User: A phenylalanine at the end of a short, alanine-rich helix stands out at this site on an HTH cro/C1-type domain-containing protein from Salinarimonas.

The target sequence is MTLKELLGSNVRAARNARGWSQALLAEKAGMAVNSVGRMERGEMGLSFKRIDAVANALDVEPAALFAVEPPVTPTPEKARLLHRIQVLLHRMSEEELLRLMRVVKAVET

The starting nanobody is QVQLQESGGGLVQPGGSLRLSCAASGRISSNAAASWFRQAPGKEREFVAVAPGKGGIKFYADSVQGRFTVSRDDAKNTVYLQMNSLKPEDTAVYYCAIARRSVLGLLSSYWGQGTQVTVSS

Structure prediction before any mutation:
């Protein structure tokens, strides 16, 4: 796997986690839709200006786009479930989220 | 909340070596990626290197491939960047970052404050 492919995988994962289409990400990042698709497939050059624009659109730090790829890309069903969980999380208070974070950490370890 | 502190920067002659360290205030998860970025005056910040979690393949920017080595010591909660054959073009503030991709697909990261590296005769 190349660095472009690592970055593209993370962009796709973050976009899917938000339930966004490639077109919506493109709009928020000021990019053409086909450019988002190429980036996600690792077919596009890595200018930091472009990386920064995508990170800002996804509301993450640019360093986050270089995270370790998970063992498996989510199936469509898993991606849909993850999206529904994200919607629920947005409704939670900070106190509820802190409690949830402790539970999630316990499950991940 | 994990905090990152870089050290080991300084002034070095071309061809010289430096070892940067990045100390984390807490445990670095085995599935977190450790990375280095740099920013020279008047230039965009750029990717330098990433050490994915335990056993993962490391990646380097083309400009540093073969000269720089990223490593991590999870027992000491520390990330390293060994920089050899340094060139004036490597002059920059170097930042370390820790990034995670959760089981839920959520991305998160922490960013250090940076350490200055100056390569000059």
């Amino acid at each position: 796997m190349t660095l472009k492919e690592l970055l593209g995988s993370n962009v796709r994962a973050a976009r899917n986690a938000r339930g966004w289409s490639q077109a919506l990400l493109a709009e928020k990042a000021g990019m053409a839709v086909n450019s988002v698709g190429r980036m996600e497939r690792g077919e596009m050059g890595l200018s930091f200006k472009r990386i920064d624009a995508v990170a800002n659109a996804l509301d993450v730090e640019p360093a986050a786009l270089f995270a370790v790829e998970p063992p498996v890309t989510p199936t469509p069903e898993k991606a849909r479930l993850l999206h529904r969980i994200q919607v629920l999380l947005h409704r939670m208070s900070e106190e509820e989220l802190l409690r949830l974070m402790r539970v999630v950490k316990a499950v991940e370890t | 909340q994990v905090q990152l502190q870089e050290s080991g920067g300084g002034l070095v002659q071309p061809g010289g070596s430096l070892r940067l360290s990045c100390a984390a205030s807490g445990r670095i998860s085995s599935n977190a990626a450790a990375s280095w970025f740099r920013q020279a005056p008047g230039k965009e910040r750029e990717f330098v290197a990433v050490a994915p979690g335990k056993g993962g393949i490391k990646f380097y920017a083309d400009s540093v491939q073969g000269r720089f080595t990223v490593s991590r010591d999870d027992a000491k909660n520390t990330v390293y960047l060994q920089m050899n054959s340094l060139k004036p073009e490597d002059t920059a503030v170097y930042y370390c970052a820790i990034a995670r991709r959760s089981v839920l697909g959520l991305l998160s990261s922490y960013w250090g404050q940076g350490t200055q590296v100056t390569v000059s005769s």

How do they meet, numbering each chain sequentially?

Reply: The structures here are models, and every gain, loss or tie in binding is calculated rather than measured. That phenylalanine, target Phe66, lies against the nanobody's framework residues Phe37 and Phe47. CDR2 reaches the target's N-terminus, while CDR3 covers target Ala63, Ala64 and the helix bearing Asn10.

User: What does F59L/A97G/G105R do to the nanobody?

Reply: Predicted affinity decreases sharply. In CDR2, Phe59 rests on target Met1, Thr2, Leu3 and Leu6, while in CDR3, Ala97 grazes target Ala63 and Gly105 skims Ala13, Ala14 and Ala17. The variant has no reliable pose, and no single substitution can be blamed.

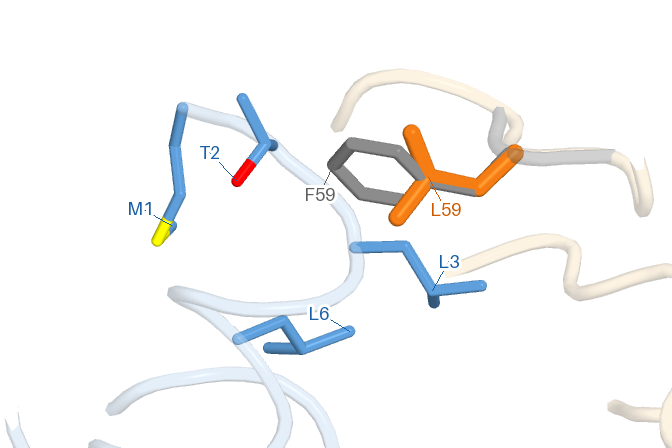
F59L overlaid on the earlier pose near target Met1, Thr2, Leu3 and Leu6, with the old side chain gray, the new orange and the target blue. Here and below, any dashes link polar atoms that lie close in one sampled model; the discussion ignores those that don't recur across predictions.

User: And S109V, in CDR3?

Reply: Predicted binding is reduced. Ser109 sits against target Ala63 and Ala64. Branched valine may crowd that spot, though the variant's placement is too uncertain to tell.

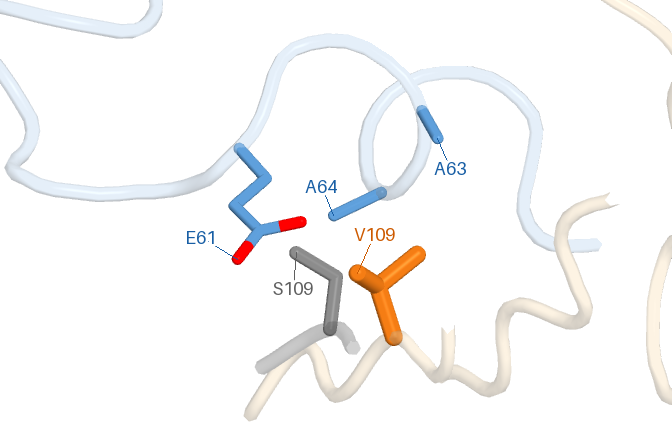
S109V beside target Glu61, Ala63 and Ala64.

User: What about R101Y/L104A in the same loop?

Reply: This is expected to be a weaker binder. Arg101 hydrogen-bonds to target Ser9 and Asn10, whereas Leu104 has no lasting contact. Losing the arginine's bonds is a plausible cause, but no dependable pose confirms it.

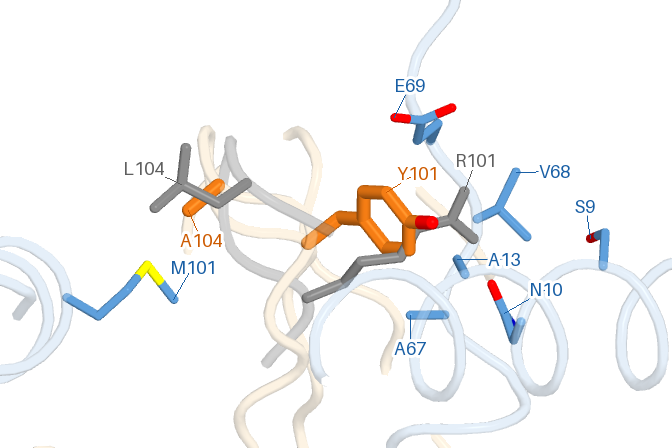
R101Y/L104A with target Ser9, Asn10, Ala13 and Glu69.

User: How does A99F/L104G/L107F fare?

Reply: Predicted affinity increases, making this the best design so far. Ala99 touches target Ala64 and Ala67, while Phe99 covers Glu61, Ala63 and Ala64. Phe107 keeps the leucine's contacts with target Asn10 and Ala64 but trades Ala14 and Leu65 for Val60. Gly104 brushes target Ala13 and Ala17.

The pose also shifts. Binder Asn31 gains a backbone hydrogen bond with target Val68, Phe37 leaves target Phe48 and Phe66 for Glu61, and Phe47 leaves target Leu3. Broad rings plausibly suit a surface of small alanines, but the three substitutions share the credit.

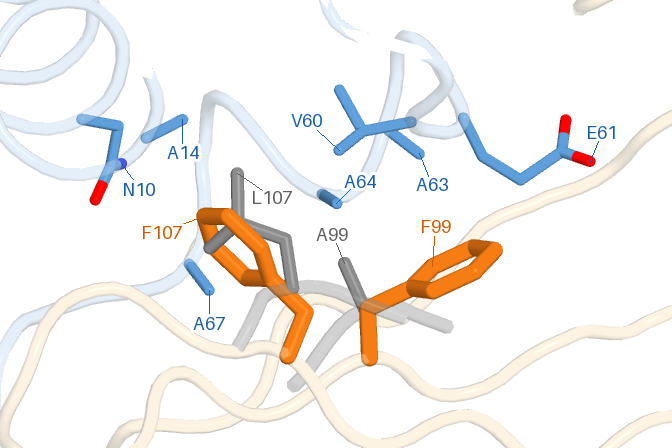
L107F and A99F among target Asn10, Val60, Glu61, Ala63 and Ala64.

User: What if K54R/R100E is added to that design?

Reply: Predicted binding is improved, and the pair joins the best design so far. In CDR2, Arg54 lies against target Val68, where lysine has no steady partner. In CDR3, Arg100 contacts target Glu108, whereas Glu100 only grazes Ala67. The new Val68 contact may help, but neither change is tested alone.

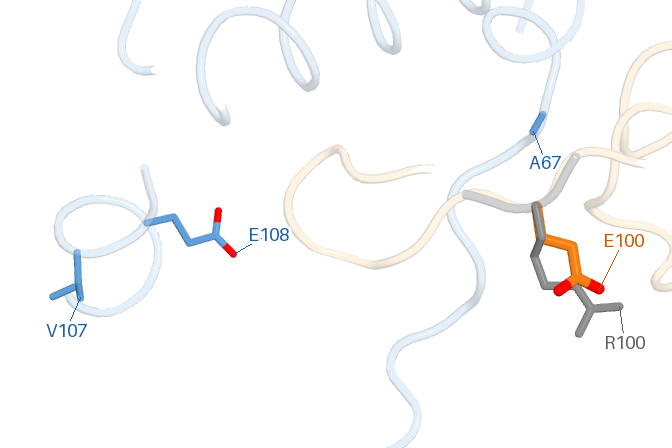
R100E with target Ala67, Val107 and Glu108.

User: Building on that, what about N31P/P52R/G53S?

Reply: A much weaker binder is expected, with no trustworthy pose. Asn31 in CDR1 and Gly53 in CDR2 form backbone hydrogen bonds with target Val68 and Phe66, respectively, and Pro52 rests on Leu3 and Phe66. Proline lacks an amide hydrogen and serine is less flexible than glycine, so either could disturb this pairing. Arginine may also suit the nonpolar patch poorly.

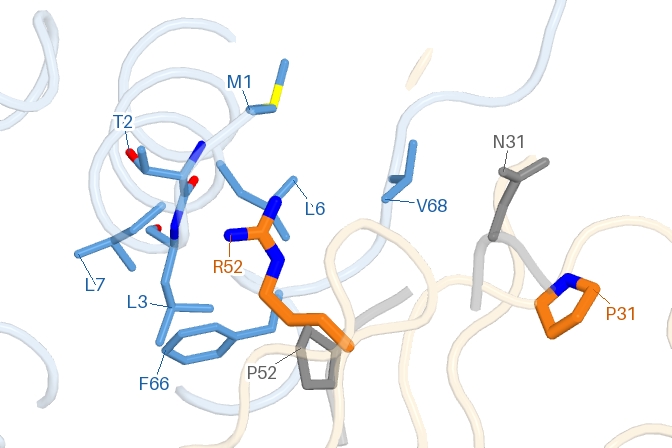
P52R and N31P overlaid on the earlier pose near target Leu3, Phe66 and Val68.

User: And A33T/G53T/G105E?

Reply: Predicted affinity falls steeply. Ala33 in CDR1 fits against target Phe66 and Ala67, near the Gly53 backbone bond, while Gly105 skims the target's Ala13 helix. Branched threonines may not fit so close to the target backbone, but the model gives no clear arrangement.

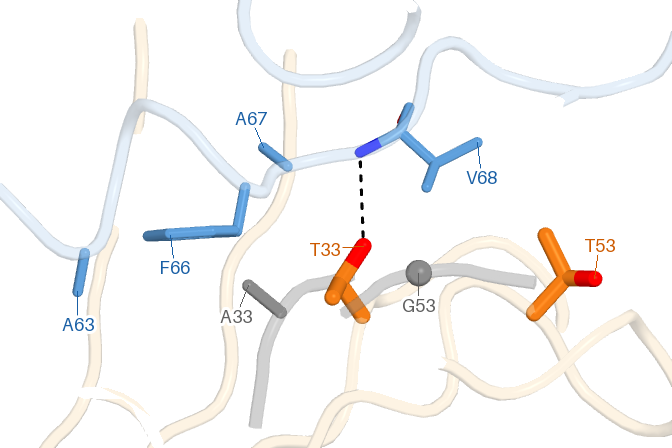
A33T and G53T beside target Phe66, Ala67 and Val68.

User: What does a single hydroxyl, F99Y, do?

Reply: It greatly reduces predicted binding. Tyr99 keeps the ring's contacts with target Glu61, Ala63 and Ala64 and adds a hydrogen bond to Glu61, while binder Arg101 gains packing on target Asn10. However, binder Phe37 loses target Glu61 and Phe47 loses Ala63. The new bond apparently fails to make up for the disturbed framework packing.

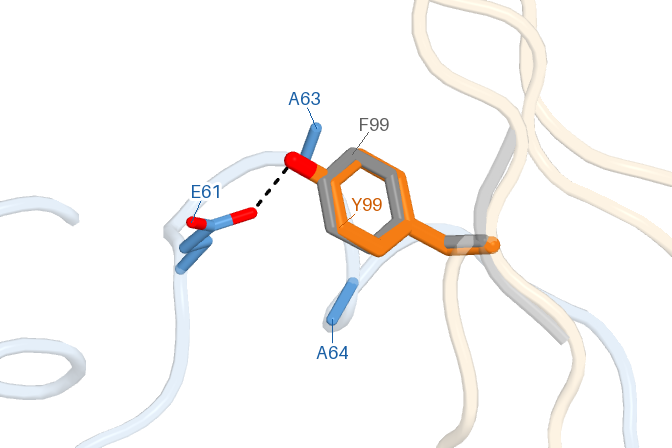
F99Y with target Glu61, Ala63 and Ala64, the old binder overlaid on the new pose.

User: What about F59L/G105R, this time keeping Ala97?

Reply: Predicted binding is essentially unchanged, and the pair is not kept. In the current pose Phe59 touches target Leu46, Phe48, Ile51 and Phe66, while leucine retains only Phe66. Arg105 finds no steady partner. Binder Val103 gains target Val72, and Pro52 loses Phe66. This tolerance casts suspicion on A97G in the first round, although that design has a different pose.

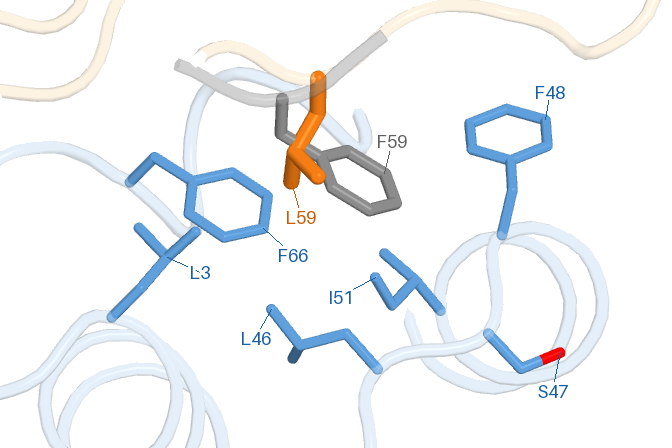
F59L near target Leu46, Phe48, Ile51 and Phe66.

User: How does F99M/G105I compare?

Reply: Predicted affinity decreases markedly, and no convincing pose emerges. Flexible methionine may not replace the flat Phe99 ring over target Glu61, Ala63 and Ala64. Isoleucine at the lightly touching position 105 could also contribute.

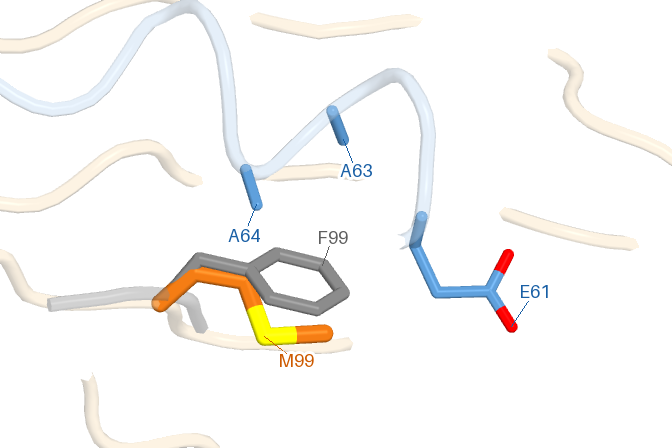
F99M overlaid on the earlier pose at target Glu61, Ala63 and Ala64.

User: And G104H/G105Q?

Reply: Predicted affinity stays about level, so the glycines remain. Both only brush the target helix around Ala13 and Ala17. His104 makes no lasting contact, Gln105 settles on Ala13, and binder Val103 picks up target Val72. This stretch of CDR3 seems peripheral enough to accept these larger polar residues.

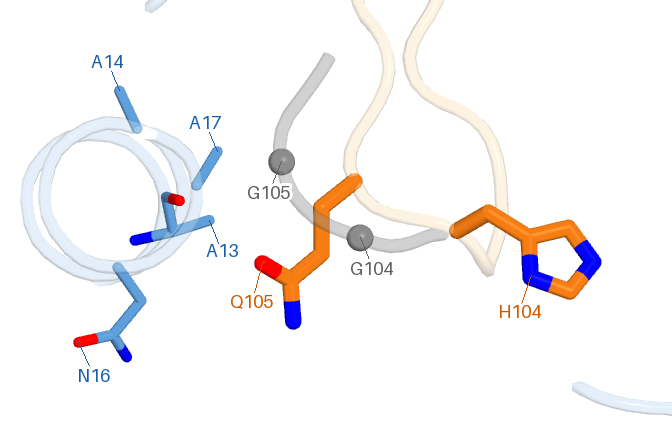
G104H/G105Q beside target Ala13, Ala14, Asn16 and Ala17.

User: What happens with P52R/R54T/I57L in CDR2?

Reply: Predicted binding is strongly reduced, without a reliable pose. Pro52 and Ile57 both touch target Leu3, and Arg54 covers Val68. Arginine at 52 again puts a charge by a nonpolar patch, but it never appears alone, so its role is uncertain.

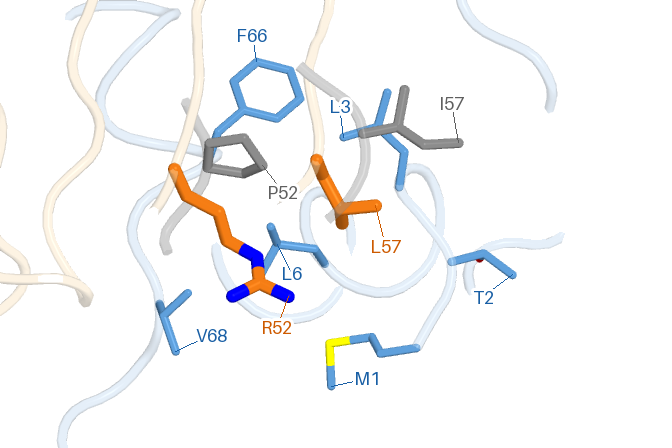
P52R and I57L near target Leu3, Leu6, Phe66 and Val68.

User: What about I57N alone?

Reply: It is expected to be a stronger binder and becomes the best design so far. Ile57 packs against target Leu3, which asparagine barely reaches, and binder Pro52 loses target Phe66. The contacts don't explain the gain, though a polar residue may suit this edge of the interface.

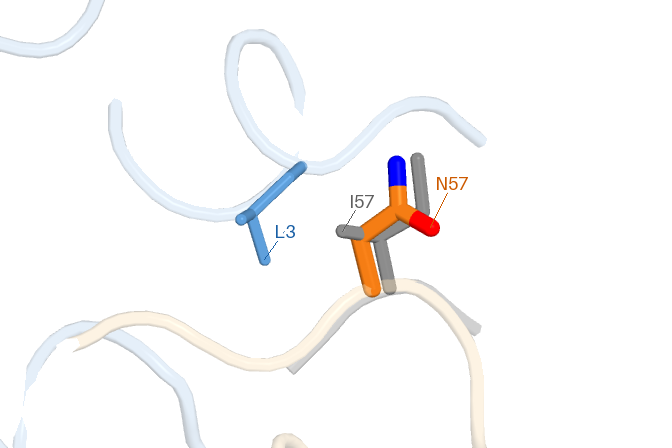
I57N beside target Leu3.

User: From there, what does F99I/F107S do?

Reply: Predicted affinity drops substantially, and the variant cannot be placed with confidence. Both rings flanking target Ala64 are gone. Isoleucine has a different shape, and serine is probably too small to span target Asn10, Val60 and Ala64.

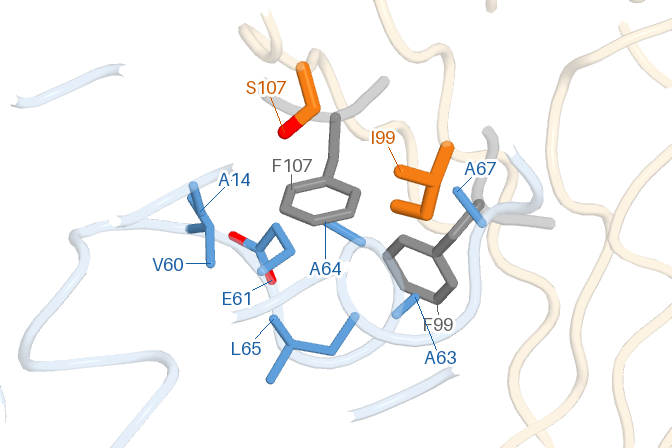
F99I/F107S among target Val60, Glu61, Ala63 and Ala64.

User: And S35N, at the end of CDR1?

Reply: It is expected to bind far more weakly. Ser35 just grazes target Ala63, while asparagine presses against it. As with F99Y, binder Arg101 gains packing on target Asn10 and Phe37 loses Glu61, suggesting that extra bulk here unsettles the framework's fit.

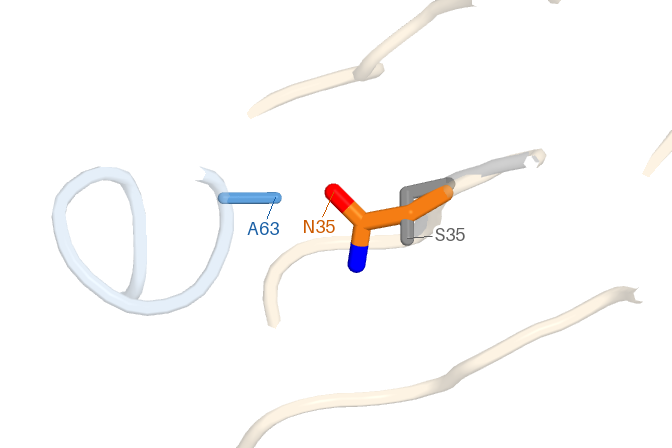
S35N at target Ala63, the old binder overlaid on the new pose.

User: How about V50L/R101V/F107L?

Reply: Predicted binding is greatly reduced. Val50 in CDR2 sits on target Ala63 and Phe66. Arg101 bonds to target Ser9 and Asn10 and forms a salt bridge with Glu69, which valine's side chain cannot do. The Phe107 ring also goes, and without a credible pose these effects cannot be separated.

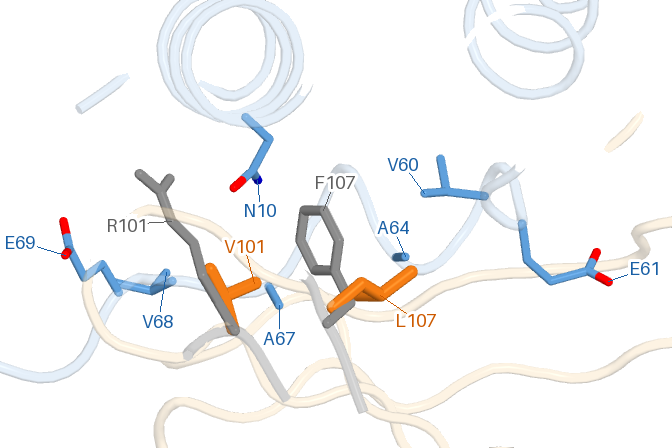
F107L and R101V overlaid on the earlier pose near target Asn10, Val60, Ala64 and Glu69.

User: What does P52L/N57D give?

Reply: A large decrease in predicted affinity. Leu52 extends the proline's contact with target Leu3 to Leu6 and Phe66, and binder Phe59 gains Leu3. Asp57, like asparagine, hardly reaches Leu3. Yet binder Gly53 loses its backbone bond to target Phe66, and Arg54 leaves Val68. Proline may hold the loop in shape for that bond, though the new charge could also matter.

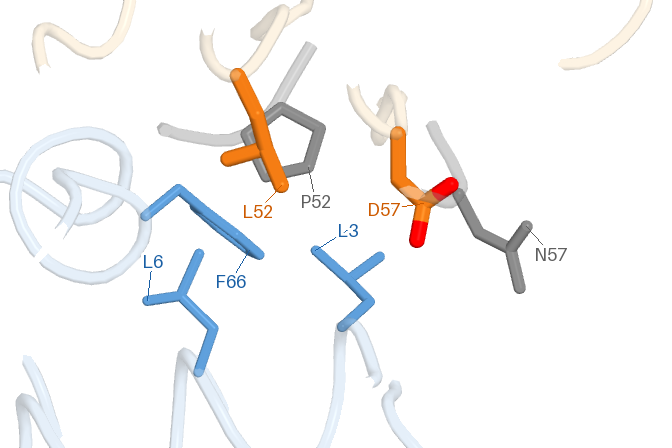
P52L/N57D with target Leu3, Leu6 and Phe66.

User: And E100L/L106I/F107N in CDR3?

Reply: This is expected to be a much weaker binder, with no settled pose. Glu100 and Leu106 only brush target Ala67 and Ala17, respectively. Swapping the well-packed Phe107 ring for a small amide is therefore the likeliest cause, though it is not isolated.

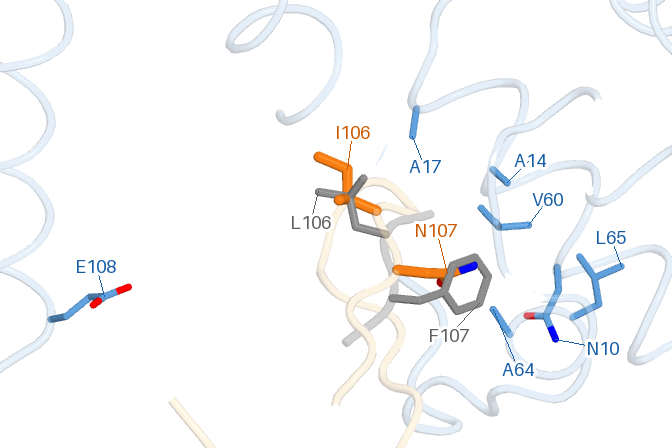
F107N and L106I near target Asn10, Ala17, Val60 and Ala64.

User: What about N31M/V50I?

Reply: Predicted affinity decreases sharply. Asn31 pairs with the backbone of target Val68, and Val50 fits against Ala63 and Phe66. Methionine could in principle keep a backbone bond, and isoleucine might crowd its spot, but the pose is too uncertain to say.

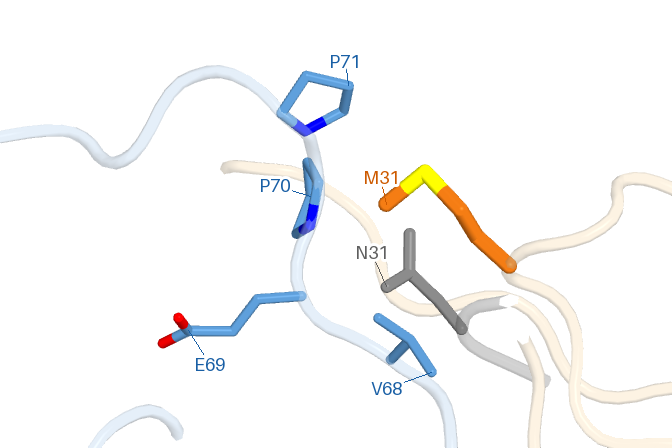
N31M beside target Val68, Glu69, Pro70 and Pro71.

User: Which design is best overall, and what does this target want?

Reply: The best carries K54R/I57N/A99F/R100E/L104G/L107F. It has a confidently modelled interface and is expected to be a far stronger binder than the starting nanobody.

Its sequence is QVQLQESGGGLVQPGGSLRLSCAASGRISSNAAASWFRQAPGKEREFVAVAPGRGGNKFYADSVQGRFTVSRDDAKNTVYLQMNSLKPEDTAVYYCAIFERSVGGLFSSYWGQGTQVTVSS

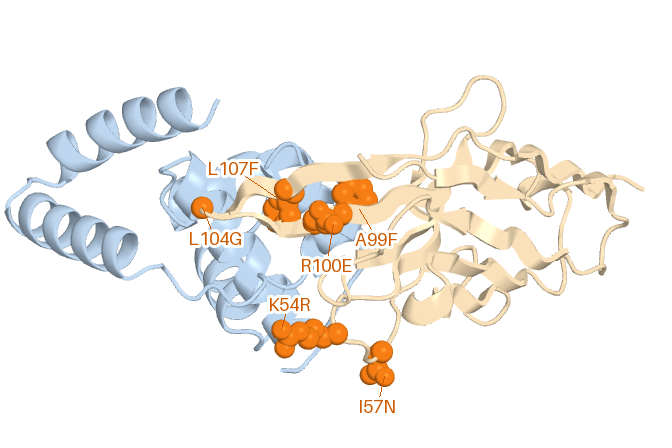
The whole final complex, with the target pale blue, the binder pale orange and side chains that differ from the start as orange spheres.

The predictions favor phenylalanines at binder positions 99 and 107, covering target Val60, Glu61, Ala63, Ala64 and Asn10. Binder Phe37 and Trp111 also lie against target Glu61, and Arg45 forms a salt bridge with it. Arg101 supplies a long, positive side chain for target Ser9, Asn10 and Glu69.

Along target Phe66 to Val68, they favor backbone hydrogen bonds from binder Asn31 and Gly53, supported by compact Ala33, Val50 and Pro52, with Arg54 on Val68. Binder position 57 does better with asparagine than isoleucine, while 59, 104 and 105 tolerate some changes.

They disfavor a hydroxyl on the ring at 99, asparagine at 35 and, in the starting design, valine at 109, all near target Ala63. Added contacts are best avoided when they cost framework packing or a backbone bond.